The surface this nanobody covers on TonB, an energy transducer from Flavobacterium, is mostly the face and edge of a set of strands. Hydrophobic side chains lie across its middle, positive charges sit to one side, and a short helix and a proline-rich stretch lie nearby.

Target sequence: MALQGNIAGDPKGNTNESTPSFISAIPPIPETPLTPGILEKSPEFPGGINAFIKIVSSRFQTPEIEESNTIKILVYFVVEPDGSITNISVPRSPGFDLDKEAIRVLKSIKTKWELGIYQGQAVRTQYSLPITIQIN

Starting nanobody: EVQLVESGGGLVQTGGSLRLSCTASGSVSSVLYEGWYRQVPGTQYELVAGIFDEDDPFYEDSVKGRFTISRDNAKNTLYLQMNSLKPEDTGMYYCAGFWGGSSHMSWGQGTQVTVSS

Backbone model:
Amino acid sequence: MALQGNIAGDPKGNTNESTPSFISAIPPIPETPLTPGILEKSPEFPGGINAFIKIVSSRFQTPEIEESNTIKILVYFVVEPDGSITNISVPRSPGFDLDKEAIRVLKSIKTKWELGIYQGQAVRTQYSLPITIQIN
Amino acid sequence: EVQLVESGGGLVQTGGSLRLSCTASGSVSSVLYEGWYRQVPGTQYELVAGIFDEDDPFYEDSVKGRFTISRDNAKNTLYLQMNSLKPEDTGMYYCAGFWGGSSHMSWGQGTQVTVSS
């Protein structure tokens, strides 16, 4: 039905239980996922995501890896209302403590993100970012 | 731009199987990453499975051995074969991907998976 997620009249959150979880026509912040059609503005790094990736690549310290020309990492983090990033994780380590190095590098970037906006308010936004680092 | 369309969700009993499909269209020439994510309303989404451009899949621990991610490059279609489904697998499933030249990940609209006991 076209009305899913917009049903009014229940207490907060009517999710996976038959008891009172309320789901309103205007859901509470920050339950909104990072889908492009829901946010009024997606979080953005100053200069764009390519600027962010360039900084990451420039600060990334790799061990001597004889066989690999590239390192592929998926990172998760949260963009906080103050523009900082938190809760940084790497769901799959590429080995050689490179998950720890990715976390170190992301924490070192002090440039504030432009915030995601939902219903006129800055929101915490979960961000998932694939990063490819070339080793030459 | 890349557009993603999911299909294959539905209602299934515990122990059942579903196969999700995600077809990409638009500027699809240079895929860097694709993945499946799921969300229970009121929560943050979580990774279910991902695959980089080298056909290198990875999975959340709770789905390892039950789910298989794969890609048909000729059809620009990502799949998630879900076996031995549990009620805890219930949620809205999204495909997402990152193509070369993009400034952000592209996301589909989602397909509902409901696993009944």
């Amino acid at each position: 039905m076209a009305l899913q997620g917009n049903i009014a009249g229940d207490p907060k959150g009517n999710t996976n239980e038959s008891t009172p979880s309320f789901i309103s026509a205007i859901p509470p912040i920050p339950e909104t996922p990072l889908t492009p059609g829901i946010l009024e503005k997606s979080p953005e790094f100053p200069g764009g995501i390519n600027a962010f990736i360039k900084i990451v690549s420039s600060r990334f310290q790799t061990p001597e890896i004889e066989e690999s020309n590239t390192i592929k990492i998926l990172v998760y983090f949260v963009v906080e209302p103050d523009g900082s990033i938190t809760n940084i994780s790497v769901p799959r380590s590429p080995g050689f403590d490179l998950d720890k190095e990715a976390i170190r590098v992301l924490k070192s970037i002090k440039t504030k993100w432009e915030l995601g906006i939902y219903q006129g308010q800055a929101v915490r936004t979960q961000y998932s970012l694939p990063i490819t680092i070339q080793i030459n | 731009e890349v557009q993603l369309v999911e299909s294959g969700g539905g209602l299934v009993q515990t122990g059942g199987s579903l196969r999700l499909s995600c077809t990409a269209s638009g500027s699809v020439s240079s895929v860097l990453y694709e993945g499946w994510y799921r969300q229970v309303p009121g929560t943050q989404y979580e990774l279910v499975a991902g695959i980089f451009d080298e056909d290198d899949p990875f999975y959340e621990d709770s789905v390892k051995g039950r789910f298989t991610i794969s890609r048909d490059n000729a059809k620009n279609t990502l799949y998630l074969q879900m076996n031995s489904l549990k009620p805890e697998d219930t949620g809205m499933y999204y495909c997402a991907g990152f193509w070369g030249g993009s400034s952000h990940m592209s996301w589909g609209q989602g397909t509902q998976v409901t696993v009944s006991s």

Every structure and outcome here comes from computational prediction, and none has been confirmed by experiment. Numbering runs sequentially along each chain and follows no antibody scheme. Target residues are labelled as such; all others, and all replacements, belong to the binder. Each round is compared with the working design, the best so far.

## Round 1: Y33F

Tyr33, in CDR1, rests against target Leu74 and Pro130. Y33F leaves predicted affinity about the same, and the working design stays. Phe33 keeps both contacts, suggesting that the hydroxyl adds little on this hydrophobic patch.

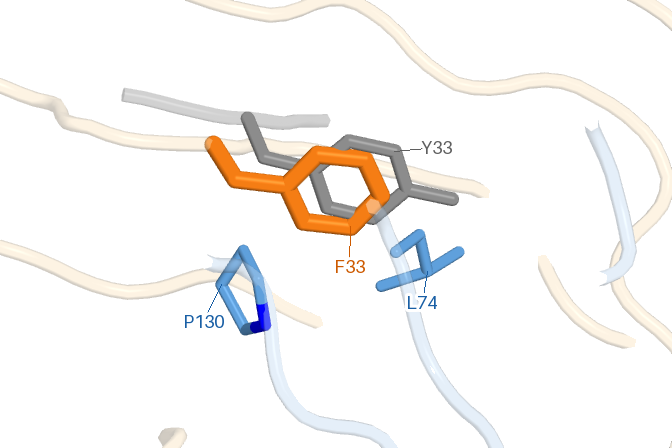
Y33F beside target Leu74 and Pro130, with the old side chain gray, the new one orange and target residues blue. The close-ups each come from a single predicted structure, whose polar contacts are dashed; the discussion ignores those that don't recur across predictions.

## Round 2: D53G, F58K, S102R

In CDR2, Asp53 forms a salt bridge with target Lys72, and Phe58 lies against target Leu74 and Arg92. Ser102, in CDR3, grazes target Ile49. If these replacements are introduced, predicted binding falls sharply, so they are dropped. No reliable complex emerges. Adding positive charge near a positive surface may hurt, but no single change is isolated.

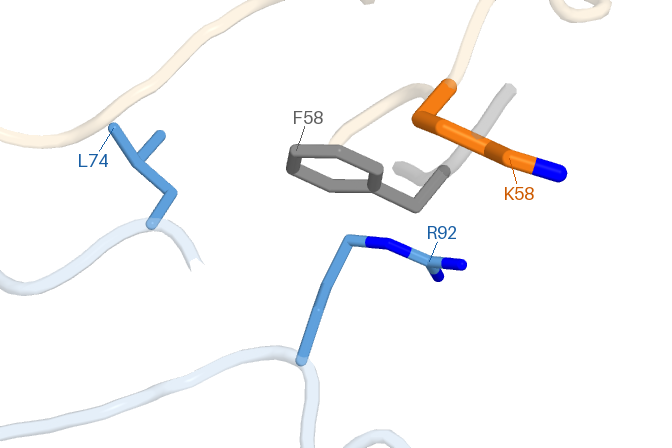
F58K beside target Leu74 and Arg92.

## Round 3: F52Y, E54D, S103H

Phe52 contacts target Lys72, Ile73, Leu74 and Pro130, Glu54 pairs with target Lys72, and Ser103 brushes target Ile49. In the modelling, the trio appears to compromise binding severely and is discarded. The binder's placement becomes uncertain, leaving no contacts to explain why.

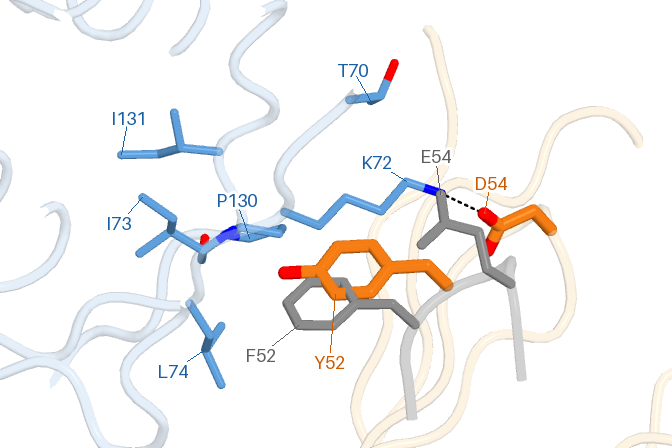
F52Y and E54D near target Lys72, Ile73, Leu74 and Pro130.

## Round 4: F58D

Phe58 spans target Leu74 and Arg92. On this prediction, F58D would make binding weaker, and it is not kept. Asp58 touches target Arg92 without forming a salt bridge and loses target Leu74. In this setting, it probably gives up hydrophobic contact without a charge pair in return.

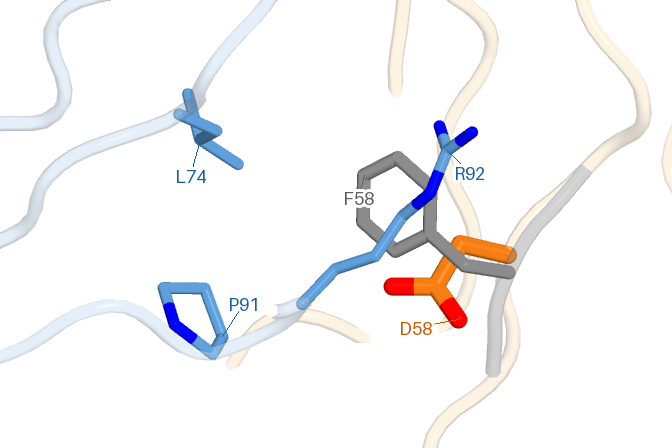
F58D beside target Leu74, Pro91 and Arg92.

## Round 5: D53Y

Asp53 pairs with target Lys72. Here is what D53Y does to predicted affinity: very little, so Asp53 stays. Tyr53 makes a backbone hydrogen bond to that lysine, while Asp55 replaces Asp56 as the partner of target Arg92. This acidic loop seems able to spare one salt bridge.

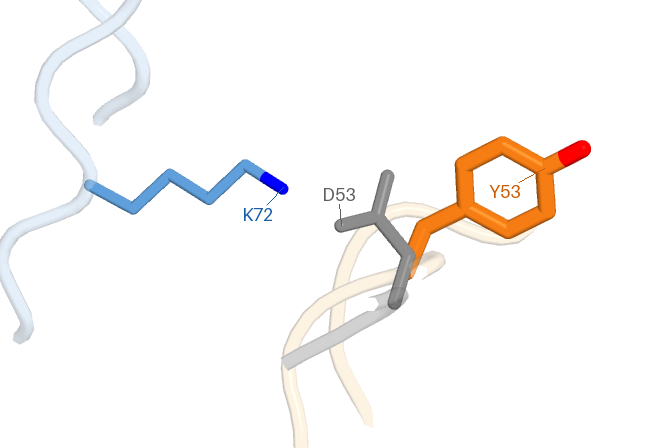
D53Y beside target Lys72.

## Round 6: D53N, F98I, S103P

Asp53 pairs with target Lys72, Phe98 rests on target Pro130, and Ser103 skims target Ile49. With all three replaced, the computed verdict is severe impairment, and the set is rejected. There is no dependable structure to inspect. Proline could distort CDR3, though the other changes may contribute.

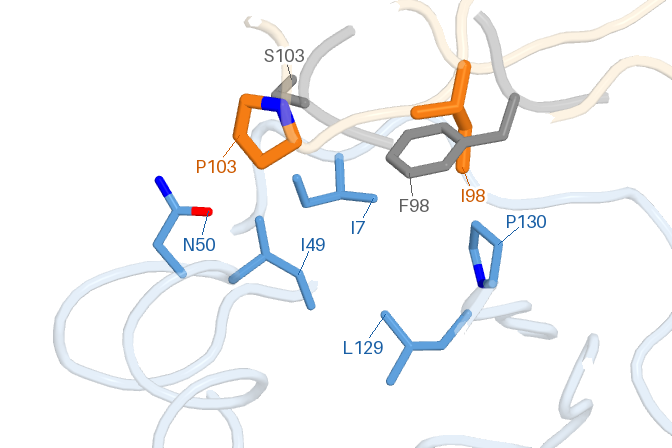
F98I and S103P near target Ile49, Asn50 and Pro130.

## Round 7: Y33V, P57Y, M105S

Tyr33 meets target Leu74 and Pro130, Met105 meets target Ser128 and Pro130, and Pro57 has no consistent partner. The combination is predicted to damage binding badly and is set aside. No convincing arrangement is found, perhaps because two side chains covering target Pro130 shrink at once.

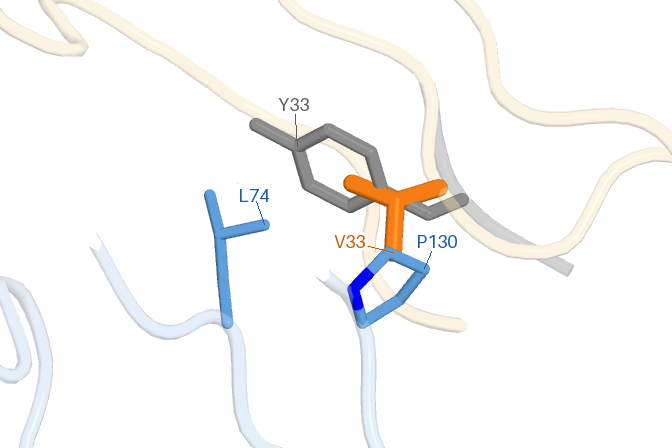
Y33V beside target Leu74 and Pro130.

## Round 8: D56Q, S102A, M105T

Asp56 bridges to target Arg92, Ser102 lightly touches target Ile49, and Met105 lies over target Ser128 and Pro130. On this prediction, the replacements would make binding far weaker, so none is retained. The complex is again uncertain. Shortening Met105 is common to this round and the previous one, which is suggestive but not proof.

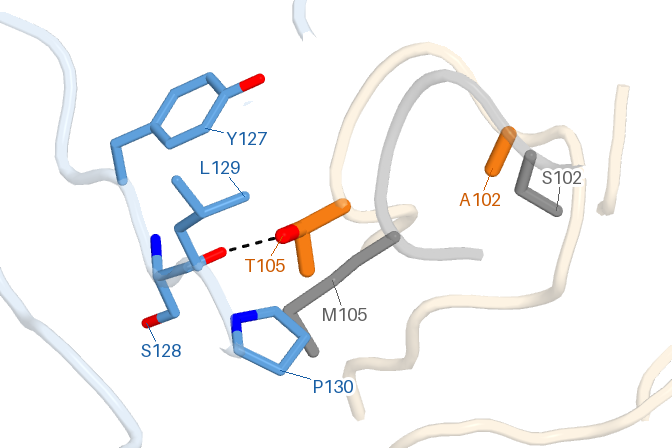
M105T and S102A, with target Tyr127, Ser128, Leu129 and Pro130.

## Round 9: Y33F, F52W, F98L

Tyr33, Phe52 and Phe98 all touch target Pro130. The first two also meet target Leu74, and Phe52 reaches target Lys72 and Ile73. Together the replacements raise predicted affinity, and all three enter the working design.

Each new side chain still touches target Pro130. Phe33 and Trp52 leave target Leu74, but the larger tryptophan extends to target Ile131. Elsewhere, Ser103 gains a backbone hydrogen bond with target Ile49, Tyr45 gains one to the backbone of target Ser128, and Asp56 loses its salt bridge. The cluster probably fits better around the proline. Y33F alone was neutral, and the other two cannot be separated.

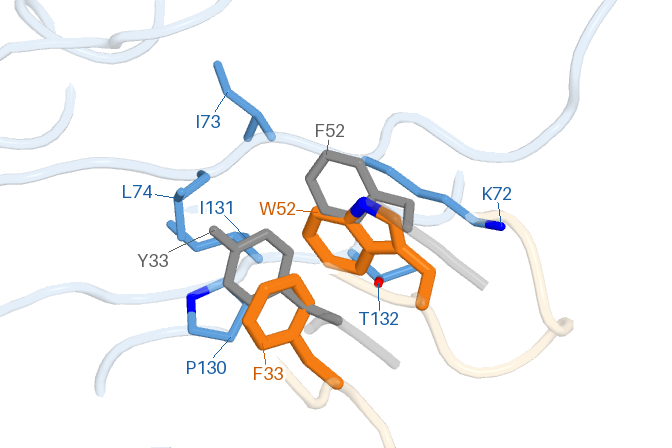
F52W and Y33F near target Lys72, Ile73, Leu74, Pro130 and Ile131.

## Round 10: L32K, S102I, S103D

Leu32 has no consistent partner, Ser102 grazes target Ile49 and Asn50, and Ser103 bonds backbone to backbone with target Ile49. If these replacements are made, the predicted verdict is improvement, and they are carried forward.

Lys32 and Ile102 make little or no contact. Asp103 keeps the backbone bond, settles against target Gly48, and hydrogen-bonds to the backbone and side chain of target Asn50. A carboxylate suits the start of a helix, where backbone NH groups are exposed. That makes Asp103 the likeliest contributor, although this round does not isolate it.

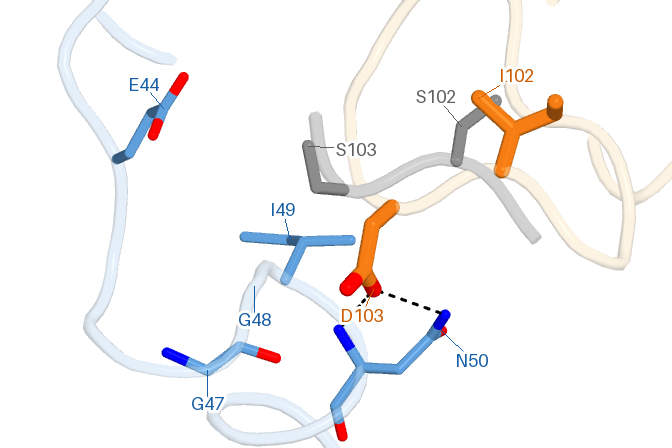
S103D and S102I near target Gly48, Ile49 and Asn50.

## Round 11: E54D, P57T, H104K

Glu54 and Pro57 now lack stable partners, and His104 just reaches target Ile49. In the modelling, the trio appears to weaken binding and is dropped. Asp54 and Asp56 pair with target Lys72 in place of Asp55, Lys104 pairs with target Glu44, and Thr57 brushes target Arg92. Trp52, however, loses target Ile73. Exposed salt bridges may not compensate for poorer packing.

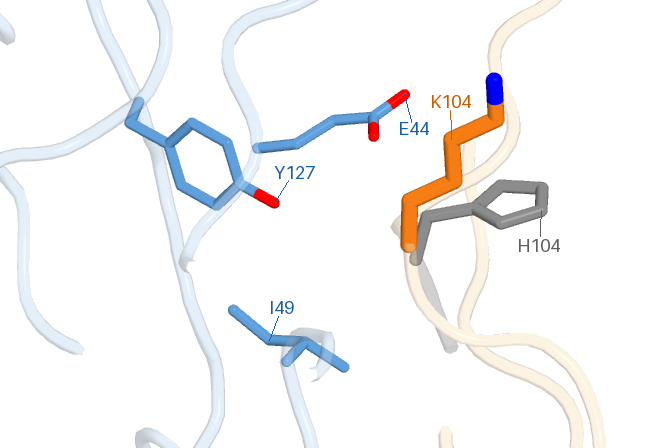
H104K near target Glu44, Ile49 and Tyr127.

## Round 12: F58D

In the current working design, Phe58 touches only target Arg92. On this prediction, F58D would make binding stronger, and it is adopted. Asp58 and Asp61 both form salt bridges with that arginine, while Asp53 and Asp56 take over target Lys72 from Asp55.

The same replacement lowered predicted binding in round 4. The likely difference is that Phe58 now has no contact with target Leu74 to lose, and the aspartate achieves a charge pair. A replacement's value depends on its surroundings.

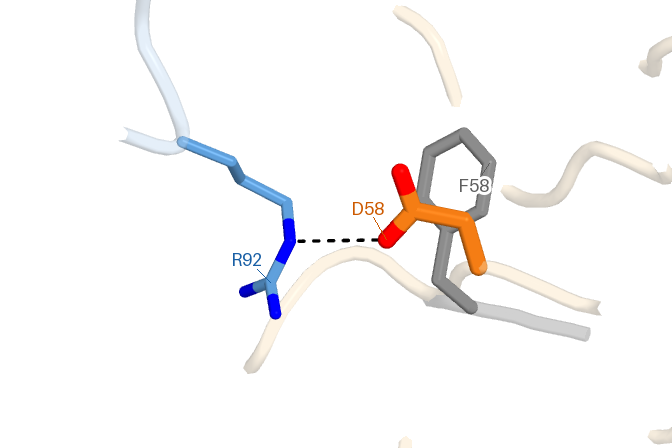
F58D beside target Arg92.

## Round 13: M105F

Met105 rests on target Pro130. M105F lowers predicted affinity, so methionine stays. Phe105 touches the same proline, and the contacts do not explain the loss. A flexible chain may fit this space better than a rigid ring.

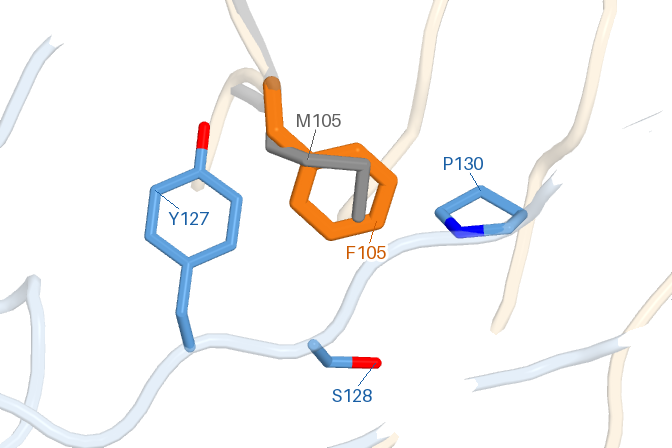
M105F near target Tyr127, Ser128 and Pro130.

## Round 14: D56Y, L98R, D103S

Asp56 pairs with target Lys72, Leu98 sits on target Pro130, and Asp103 meets target Gly48 and the backbone of target Ile49. With these replacements, predicted binding is greatly impaired, and the working design stands. Tyr56 finds no lasting partner, Arg98 trades packing for a hydrogen bond to the proline's backbone, and Ser103 keeps only its backbone bond. Any of these losses could matter.

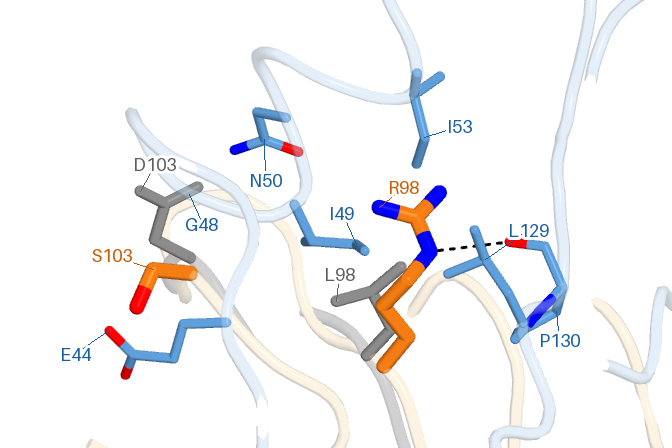
L98R and D103S near target Gly48, Ile49, Asn50 and Pro130.

## Round 15: D103E

Asp103 lies against target Gly48 and bonds to the backbone of target Ile49. In the modelling, D103E appears roughly neutral, and aspartate is retained. Glu103 preserves both contacts and adds hydrogen bonds to target Ile49 and Asn50. Either acid seems to suit this helix end, and extra contacts need not bring a gain.

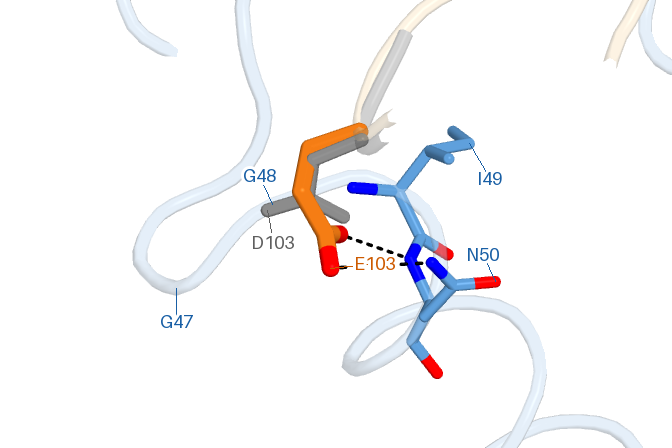
D103E beside target Gly48, Ile49 and Asn50.

## Round 16: D103L

Asp103 again starts against target Gly48, with its backbone bond to target Ile49. On this prediction, D103L would make binding much weaker, and it is rejected. Leu103 keeps both contacts, so they do not explain the drop. Since glutamate is tolerated, the likely cause is losing a polar, negative group beside the helix's exposed NH groups.

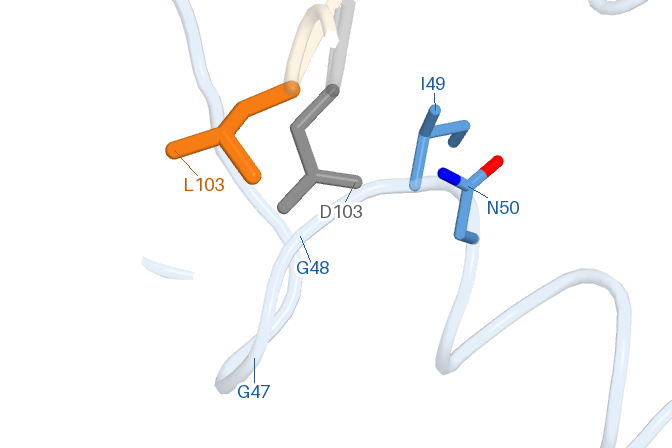
D103L beside target Gly48, Ile49 and Asn50.

## What this target wants from a binder

The best design overall comes from round 12 and carries L32K, Y33F, F52W, F58D, F98L, S102I and S103D. Its complex is confidently modelled, and its predicted binding is far better than the start's.

Final nanobody: EVQLVESGGGLVQTGGSLRLSCTASGSVSSVKFEGWYRQVPGTQYELVAGIWDEDDPDYEDSVKGRFTISRDNAKNTLYLQMNSLKPEDTGMYYCAGLWGGIDHMSWGQGTQVTVSS

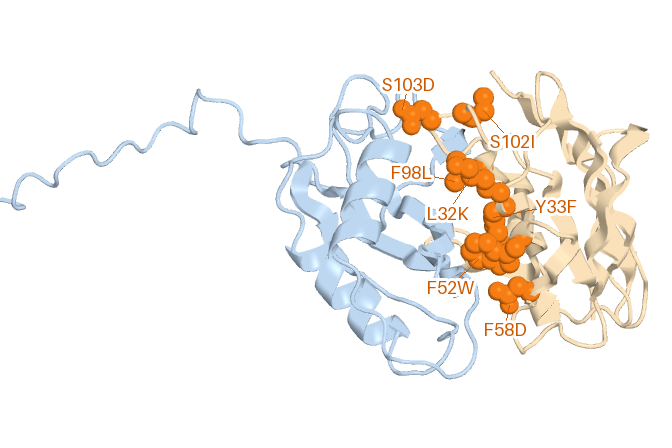
The final complex, with the target pale blue, the binder pale orange and side chains that differ from the start as orange spheres.

The predictions favor hydrophobic cover over target Pro130, supplied by Phe33, Trp52, Leu98 and Met105. They favor an acid at position 103, where the target helix begins. They also favor acidic side chains facing the target's positive charges: Asp53 and Asp56 for target Lys72, and Asp58 and Asp61 for target Arg92. Aspartate at 58 helps only in the later design, with its repacked cluster.

The framework supplies much of the remaining interface. Tyr37, Gln44, Tyr45 and Leu47 line target Leu74, Tyr76, Gln126 and Ser128, and Trp107 rests on target Pro36. None of these binder positions was varied, so their preferences are untested.

The predictions argue against leucine at 103 and phenylalanine at 105. Less certainly, because these changes came in combinations, they disfavor small side chains at 33 or 105 and positive charges at 58 or 98.